FliW is a flagellar assembly factor, and the target here was the Brevibacillus protein, or possibly one domain of it. Its binding site consisted largely of loops beside a short stretch of strand, offering both hydrophobic side chains and exposed backbone.

Target sequence: MKKTANHVPEIGKVYFEEGIPGFSHLQFFQLMQEEFGTPFYLLQSMEDDSVAFWVVEPFELFTDYQFELKAQVTKDLRLADDTSLVVLNIVTSRQGSITVNLKAPIVINIENRMAKQVILDEDFEVQHSFLKKSAKPGGG

The binder was a nanobody (VHH) with this starting sequence: QLQLVESGGGLVQAGGSMRLSCAASGTWDIQEEGWHRQAPGKQRELVAKIIYVVIINDDSVKGRFTISRDNTKNTVYLQMNSLKVEDTAVYYCAAKIASDLDRQYWGQGTQVTVSS

Backbone model:
Amino acid sequence: MKKTANHVPEIGKVYFEEGIPGFSHLQFFQLMQEEFGTPFYLLQSMEDDSVAFWVVEPFELFTDYQFELKAQVTKDLRLADDTSLVVLNIVTSRQGSITVNLKAPIVINIENRMAKQVILDEDFEVQHSFLKKSAKPGGG
Amino acid sequence: QLQLVESGGGLVQAGGSMRLSCAASGTWDIQEEGWHRQAPGKQRELVAKIIYVVIINDDSVKGRFTISRDNTKNTVYLQMNSLKVEDTAVYYCAAKIASDLDRQYWGQGTQVTVSS
């Protein structure tokens, strides 16, 4: 069992009771780690082979990224006081450029594997440049 | 072993403010940190916690309490505003480390007493 600095469940199914916005009919996804030790994962629909999302764990990449979870979301995910969570953000790759949707994180209840894509009230970017905040300008 | 040391508790008038601090030992990869409280005759209950980027506040303290983290001091704070007599309790810092998610670590507890 892999209990490491990666904060995402080791390969497993996740359930979106209301689907993902734009894909409300797809509820069951498989979460797979593409490369061990990286924050990147593939969220693959189990119901439609042509639908998958690249996702990234934001914690160590975006140091100012924090948000409060609304009460309705905690109810939708069946969160208890002792429940822990994982957050993943959808990435888009175009011509070698990566952007991350910080406005709409996916929140996963680790214990029951229920998931929800949450649209935040906070003023976060939908297409946040991966190199813009977490990468060092000038290479470092 | 991860050790949590709370400070900042005491006596405060209703309507007042108080800040609790929880210093964590070492260089652990802390998955979550938070505050629980236990009032006389009641079970310990969650007040607020941070799970990496997610903040969860109990409904009873929303808008009044703010949890925050200072990574340079390895310290988590609970800013308590607009305190009520019913906030009187022993407040406990709690944490889980990423390498052992089955174990929750607790501080010693700090008393907060809110008087009218």
């Amino acid at each position: 069992m892999k209990k490491t600095a990666n904060h995402v469940p080791e390969i497993g199914k996740v359930y979106f009771e209301e689907g993902i916005p734009g894909f409300s009919h797809l509820q069951f996804f498989q979460l797979m780690q593409e490369e061990f030790g990286t924050p990147f994962y593939l969220l693959q629909s189990m119901e439609d082979d042509s639908v998958a999302f690249w996702v990234v764990e934001p914690f160590e990449l975006f140091t100012d990224y924090q948000f409060e979870l609304k009460a309705q979301v905690t109810k939708d995910l069946r969160l208890a006081d002792d429940t822990s969570l994982v957050v993943l953000n959808i990435v888009t790759s175009r011509q070698g450029s990566i952007t991350v949707n910080l406005k709409a994180p996916i929140v996963i209840n680790i214990e029951n594997r229920m998931a929800k894509q949450v649209i935040l009230d906070e003023d976060f970017e939908v297409q946040h440049s991966f190199l813009k905040k977490s990468a060092k300008p000038g290479g470092g | 072993q991860l050790q949590l040391v709370e400070s900042g508790g005491g006596l405060v008038q209703a309507g007042g403010s108080m800040r609790l601090s929880c210093a964590a030992s070492g260089t652990w990869d802390i998955q979550e940190e938070g505050w629980h409280r236990q009032a006389p005759g009641k079970q310990r209950e969650l007040v607020a916690k941070i799970i990496y980027v997610v903040i969860i506040n109990d409904d009873s303290v929303k808008g009044r309490f703010t949890i925050s983290r200072d990574n340079t001091k390895n310290t988590v704070y609970l800013q308590m505003n607009s305190l009520k007599v019913e906030d009187t309790a022993v407040y406990y810092c709690a944490a889980k480390i990423a390498s052992d998610l089955d174990r929750q670590y607790w501080g010693q507890g700090t008393q907060v007493t809110v008087s009218s």

Residues are numbered sequentially along each chain, not by an antibody scheme. All structures and binding outcomes were computed, and none was measured.

In the starting model, the binder's CDR2 supplied most of the interface, pairing its backbone with that of target F67 and L69. Each step was compared with the parent sequence, the best design up to that point.

## Step 1: D29Y and I51H

With D29Y and I51H, predicted binding suffered greatly. Binder D29, in CDR1, had grazed target A5 and H7, while I51, in CDR2, had rested against target L85. A polar histidine may have suited that leucine poorly, but the variant could not be placed reliably and neither substitution was tested alone. Both were dropped.

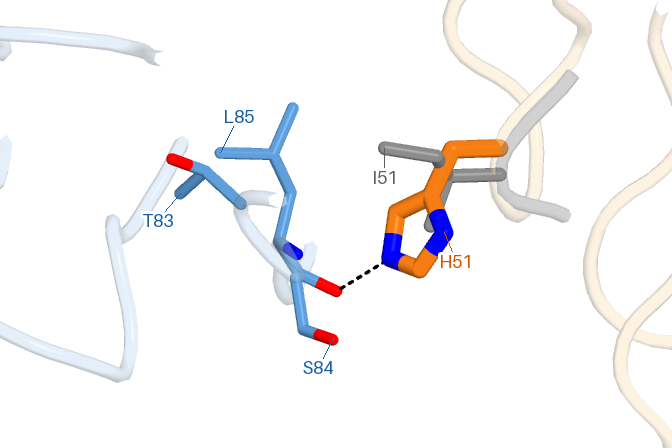
Binder I51H, with the old side chain in gray, the new one in orange, and target T83, S84 and L85 in blue. Dashes in these pictures mark polar contacts in a single prediction; the text goes by what most predictions agree on, which may be fewer bonds.

## Step 2: Q31Y and N57E

Q31Y and N57E on the binder sent computed binding far below that of the parent sequence. Binder Q31 had hydrogen-bonded to target S84, and binder N57 to target E68. A glutamate facing E68 plausibly caused charge repulsion, although no dependable model emerged to separate this from the tyrosine's effect. Neither was kept.

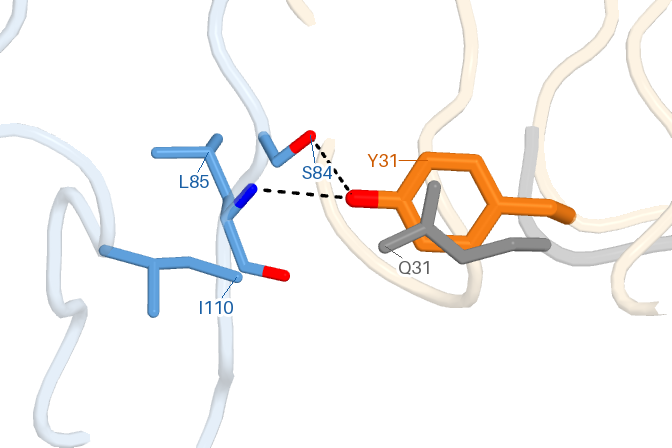
Binder Q31Y beside target S84, L85 and I110.

## Step 3: I51M and I55E

The pair I51M and I55E merited a look because it severely impaired predicted binding. Binder I55 had formed backbone hydrogen bonds with target F67 and L69 while lying against E68. An acid there may have repelled E68, or methionine may have fitted target L85 less well. The new arrangement was uncertain, and the parent sequence stood.

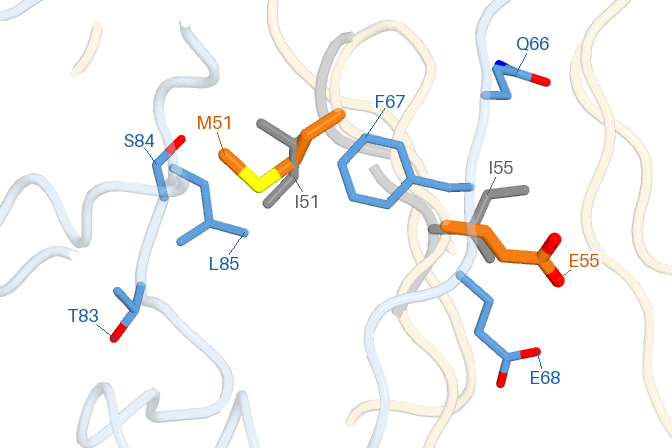
Binder I51M and I55E, laid onto the parent sequence's pose, with target Q66 to E68 and T83 to L85.

## Step 4: E32S and V53L

Following E32S and V53L, the target was expected to be bound about as well as before. Leucine kept the valine's contacts with target P58, F59, Y65, F67 and V87, including the backbone bond to F67, suggesting that this hydrophobic pocket had room for another carbon. Serine gave up binder E32's faint contact with target T83 and S84. Neither substitution was carried forward.

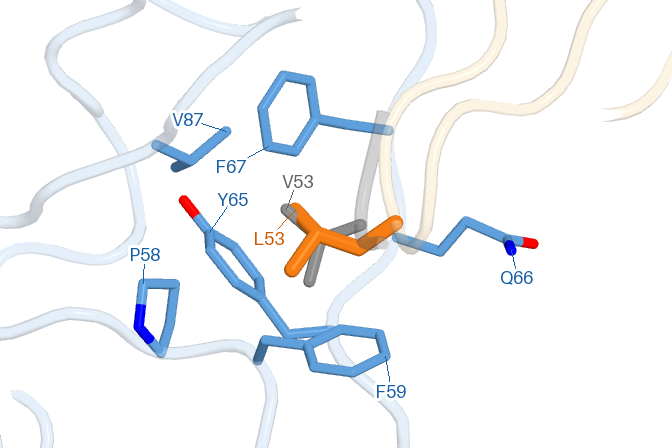
Binder V53L among target P58, F59, Y65, F67 and V87.

## Step 5: I51F and Y52L

The I51F and Y52L variant's modelled grip was far looser than before, and it was set aside. Binder Y52 had hydrogen-bonded to target H7 and leaned against H7 and F59. Leucine could not make that bond, and phenylalanine may have crowded target L85, but without a trustworthy structure the cause remained open.

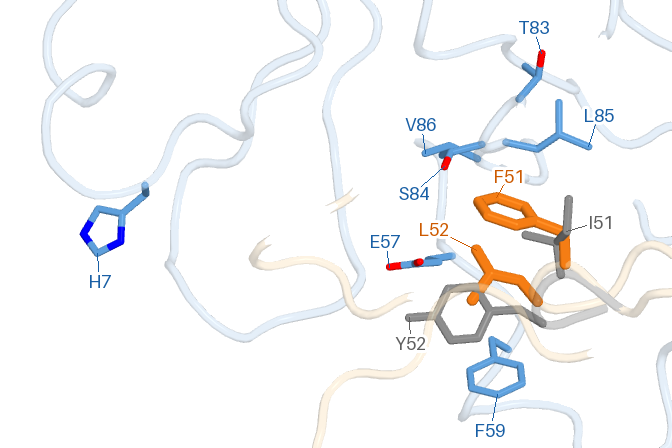
Binder I51F and Y52L near target H7, F59 and L85.

## Step 6: I55N and S99Y

As for I55N and S99Y, predicted binding suffered heavily, and both were discarded. Binder S99, in CDR3, had made no lasting target contact. Asparagine favors extended backbone less than isoleucine does, so it may have unsettled the pairing with target F67 and L69, though the new contacts could not be established.

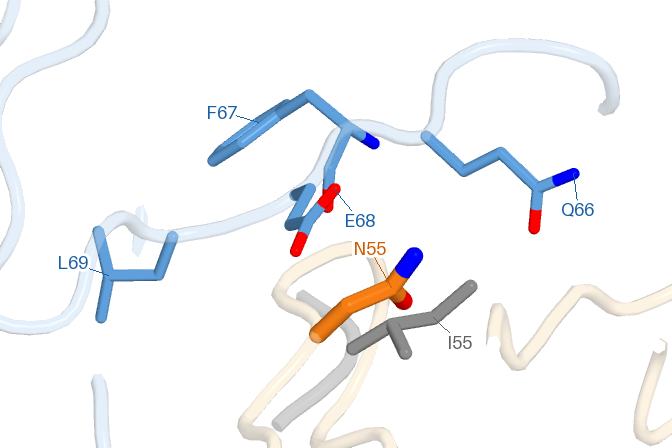
Binder I55N alongside target Q66, F67, E68 and L69.

## Step 7: D29F and V54A

D29F and V54A on the binder brought computed binding down, leaving the parent sequence in place. Binder V54 had nestled among target F67, L69 and L85, and alanine probably filled that space less well. The complex was unresolved, so harm from the new ring near target A5 and H7 was also possible.

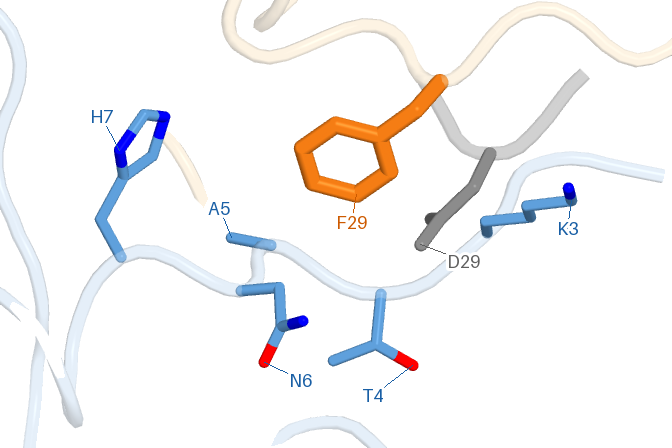
Binder D29F near target residues K3 to H7.

## Step 8: I50D

I50D deserved attention because it sharply impaired predicted binding. Binder I50 had only brushed target Q66, and the variant found no reliable placement, so contacts did not explain the loss. Introducing a charge may have disturbed the conformation of CDR2 itself. Isoleucine stayed.

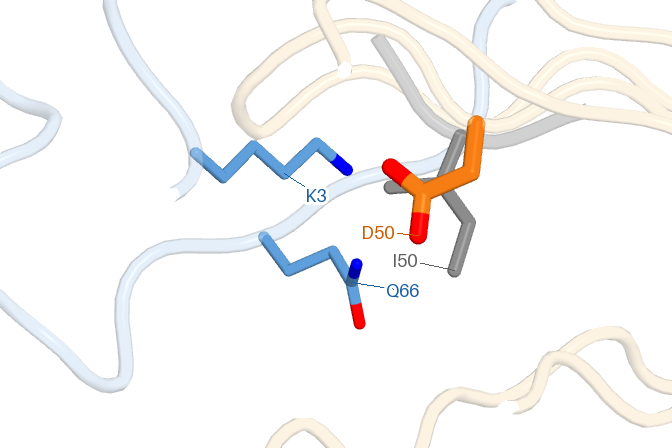
Binder I50D with target K3 and Q66.

## Step 9: E32H

Following E32H, the target was predicted to be bound far worse than by the parent sequence. Binder E32 had lightly touched target T83 and S84. Since serine had been tolerated alongside V53L, the ring's bulk seemed a likelier cause than the lost charge, although no firm model confirmed it. Glutamate was retained.

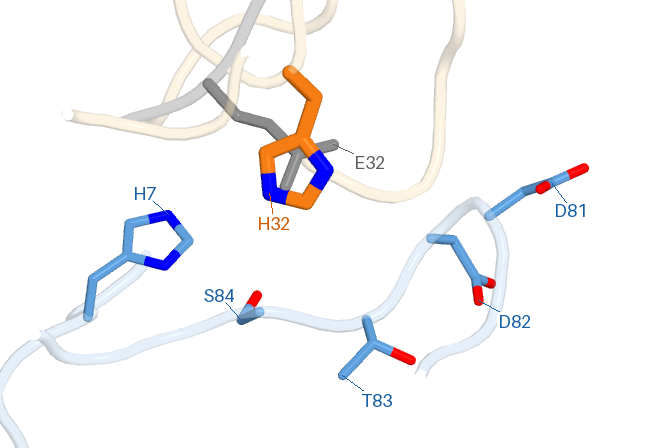
Binder E32H near target H7 and D81 to S84.

## Step 10: D29Y and I55W

The D29Y and I55W variant's computed grip was much looser than before, and it was not kept. Its geometry was uncertain, but tryptophan, lacking isoleucine's β-branching, may have disrupted the backbone pairing around target E68. An aromatic residue at binder position 29 was again an alternative explanation.

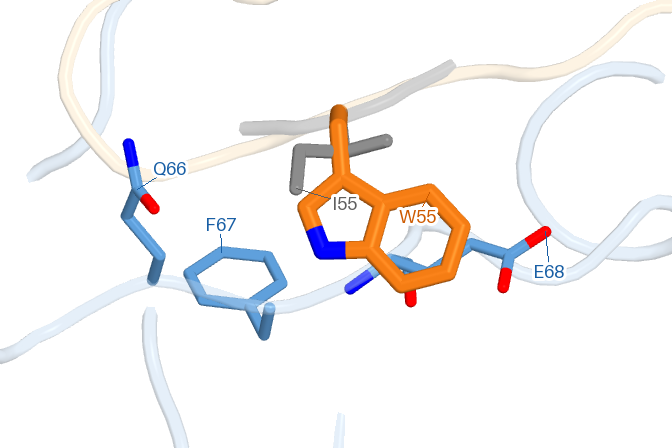
Binder I55W, laid onto the parent sequence's pose, with target Q66, F67 and E68.

## Step 11: Y52L and N57Y

With Y52L and N57Y, predicted binding improved, and the variant became the parent sequence. Binder L52 lost target H7 but still met F59, while Y57 lay against target E68 in place of the earlier hydrogen bond. Elsewhere, binder Q31 gained a hydrogen bond to the backbone of target L85, and binder I55 and I56 engaged target Q66 and L69, respectively.

The interface may have settled more closely, though neither substitution could be credited alone. The tolerance of leucine here also cast suspicion on I51F in step 5.

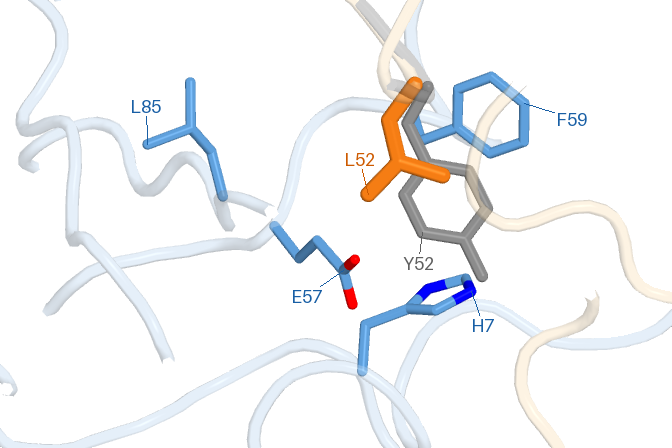
Binder Y52L with target H7, E57, F59 and L85.

## Step 12: L52R

L52R on the binder sent computed binding far above that of the parent sequence, and it was carried forward. Arginine rested against target F59 just as leucine had, so the contacts alone did not account for the gain. Its positive charge might have been attracted to that aromatic ring or to nearby target E57.

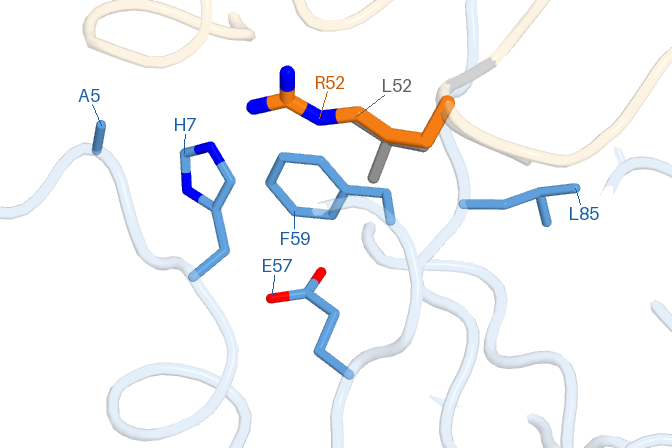
Binder L52R with target A5, H7, E57, F59 and L85.

## Step 13: I56R

I56R was of interest because it left predicted binding essentially unmoved. Binder I56 had contacted target L69 and T74, whereas arginine lay along L69 and L79 and hydrogen-bonded to the backbone of A80. The cost of desolvating a charge, or the lost contact between binder L101 and target H7, may have offset that bond. The parent sequence was unchanged.

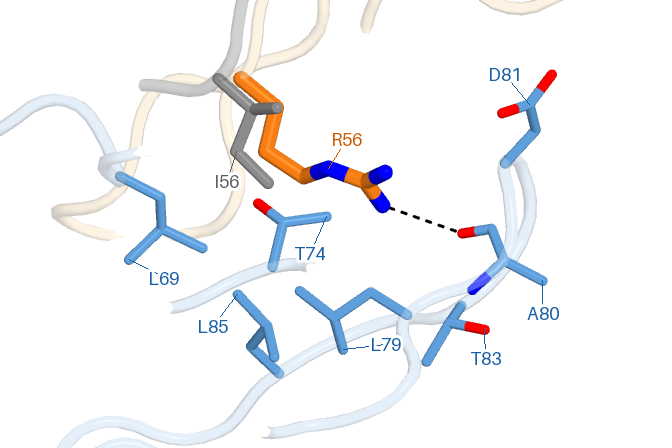
Binder I56R among target L69, T74, L79 and A80.

## Step 14: R52A and I56Y

Following R52A and I56Y, the target was expected to be bound far more weakly, and neither was adopted. Alanine removed most of the side chain that had met target F59, while a rigid tyrosine may have fitted poorly by target L69 and T74. No credible structure was available to distinguish these effects.

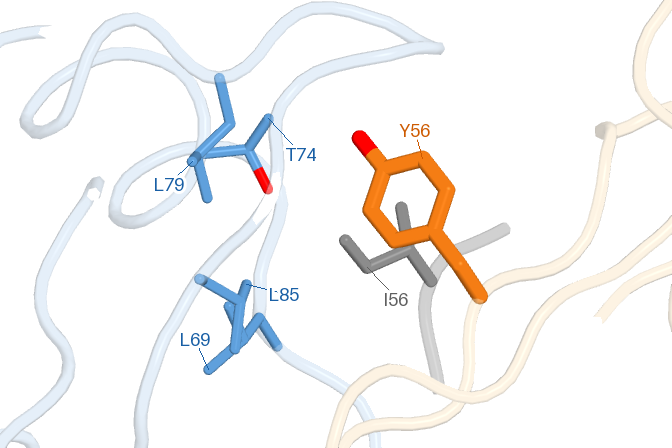
Binder I56Y among target L69, T74, L79 and L85.

## Step 15: Q31F and I56V

The Q31F and I56V variant's modelled grip was tighter than before, and both substitutions were kept. Binder F31 exchanged hydrogen bonds to target S84 and L85 for close contact with P9 and S84, while V56 met target L69 and L79 instead of L69 and T74. Binder L101 shifted from target H7 to P9, and binder V54 and A98 lost their contacts with target L85 and H7, respectively. Aromatic rings often pair favorably with proline, which may have helped, but the two substitutions were not separated.

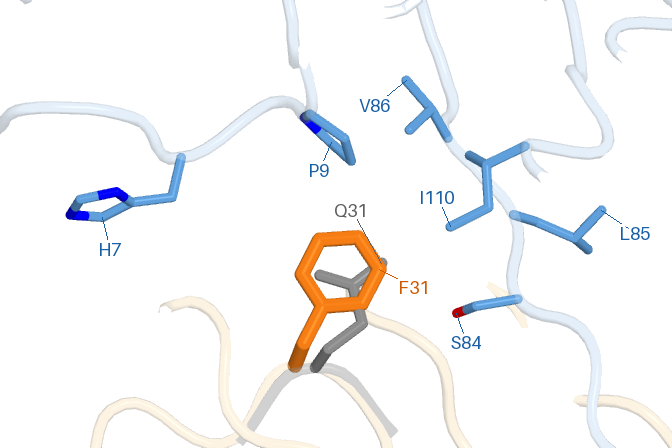
Binder Q31F near target P9, S84, L85 and I110.

## What the predictions favored

The best design came from step 15 and carried Q31F, Y52R, I56V and N57Y. Its predicted binding was far better than that of the starting sequence, and its interface was modelled with confidence.

Final sequence: QLQLVESGGGLVQAGGSMRLSCAASGTWDIFEEGWHRQAPGKQRELVAKIIRVVIVYDDSVKGRFTISRDNTKNTVYLQMNSLKVEDTAVYYCAAKIASDLDRQYWGQGTQVTVSS

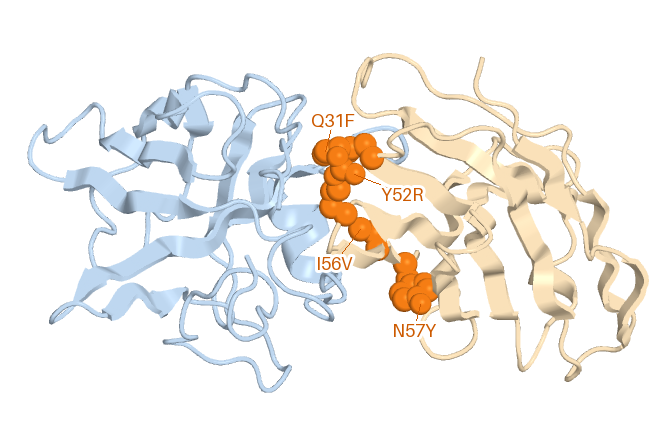
The final complex, with the target in pale blue, the binder in pale orange and side chains that differ from the start as orange spheres.

The predictions favored an interface carried by binder residues 51 to 57. Aliphatic side chains suited position 51 against target L85, 53 in the pocket around target F59 and F67, and 54 and 56 beside target L69. The backbones of binder V53 and I55 paired with the target's. Arginine at 52 gave the clearest individual gain, while phenylalanine at 31 and tyrosine at 57 were each favored as part of a pair. Binder E32, L46, K49 and K96 added hydrogen bonds to the target loop from D81 to S84.

The predictions argued against aspartate at binder position 50 and histidine at 32. On the weaker evidence of paired substitutions, they also disfavored replacing I51 or I55, alanine at 52 or 54, aromatic residues at 29 or 56, and acids facing target E68.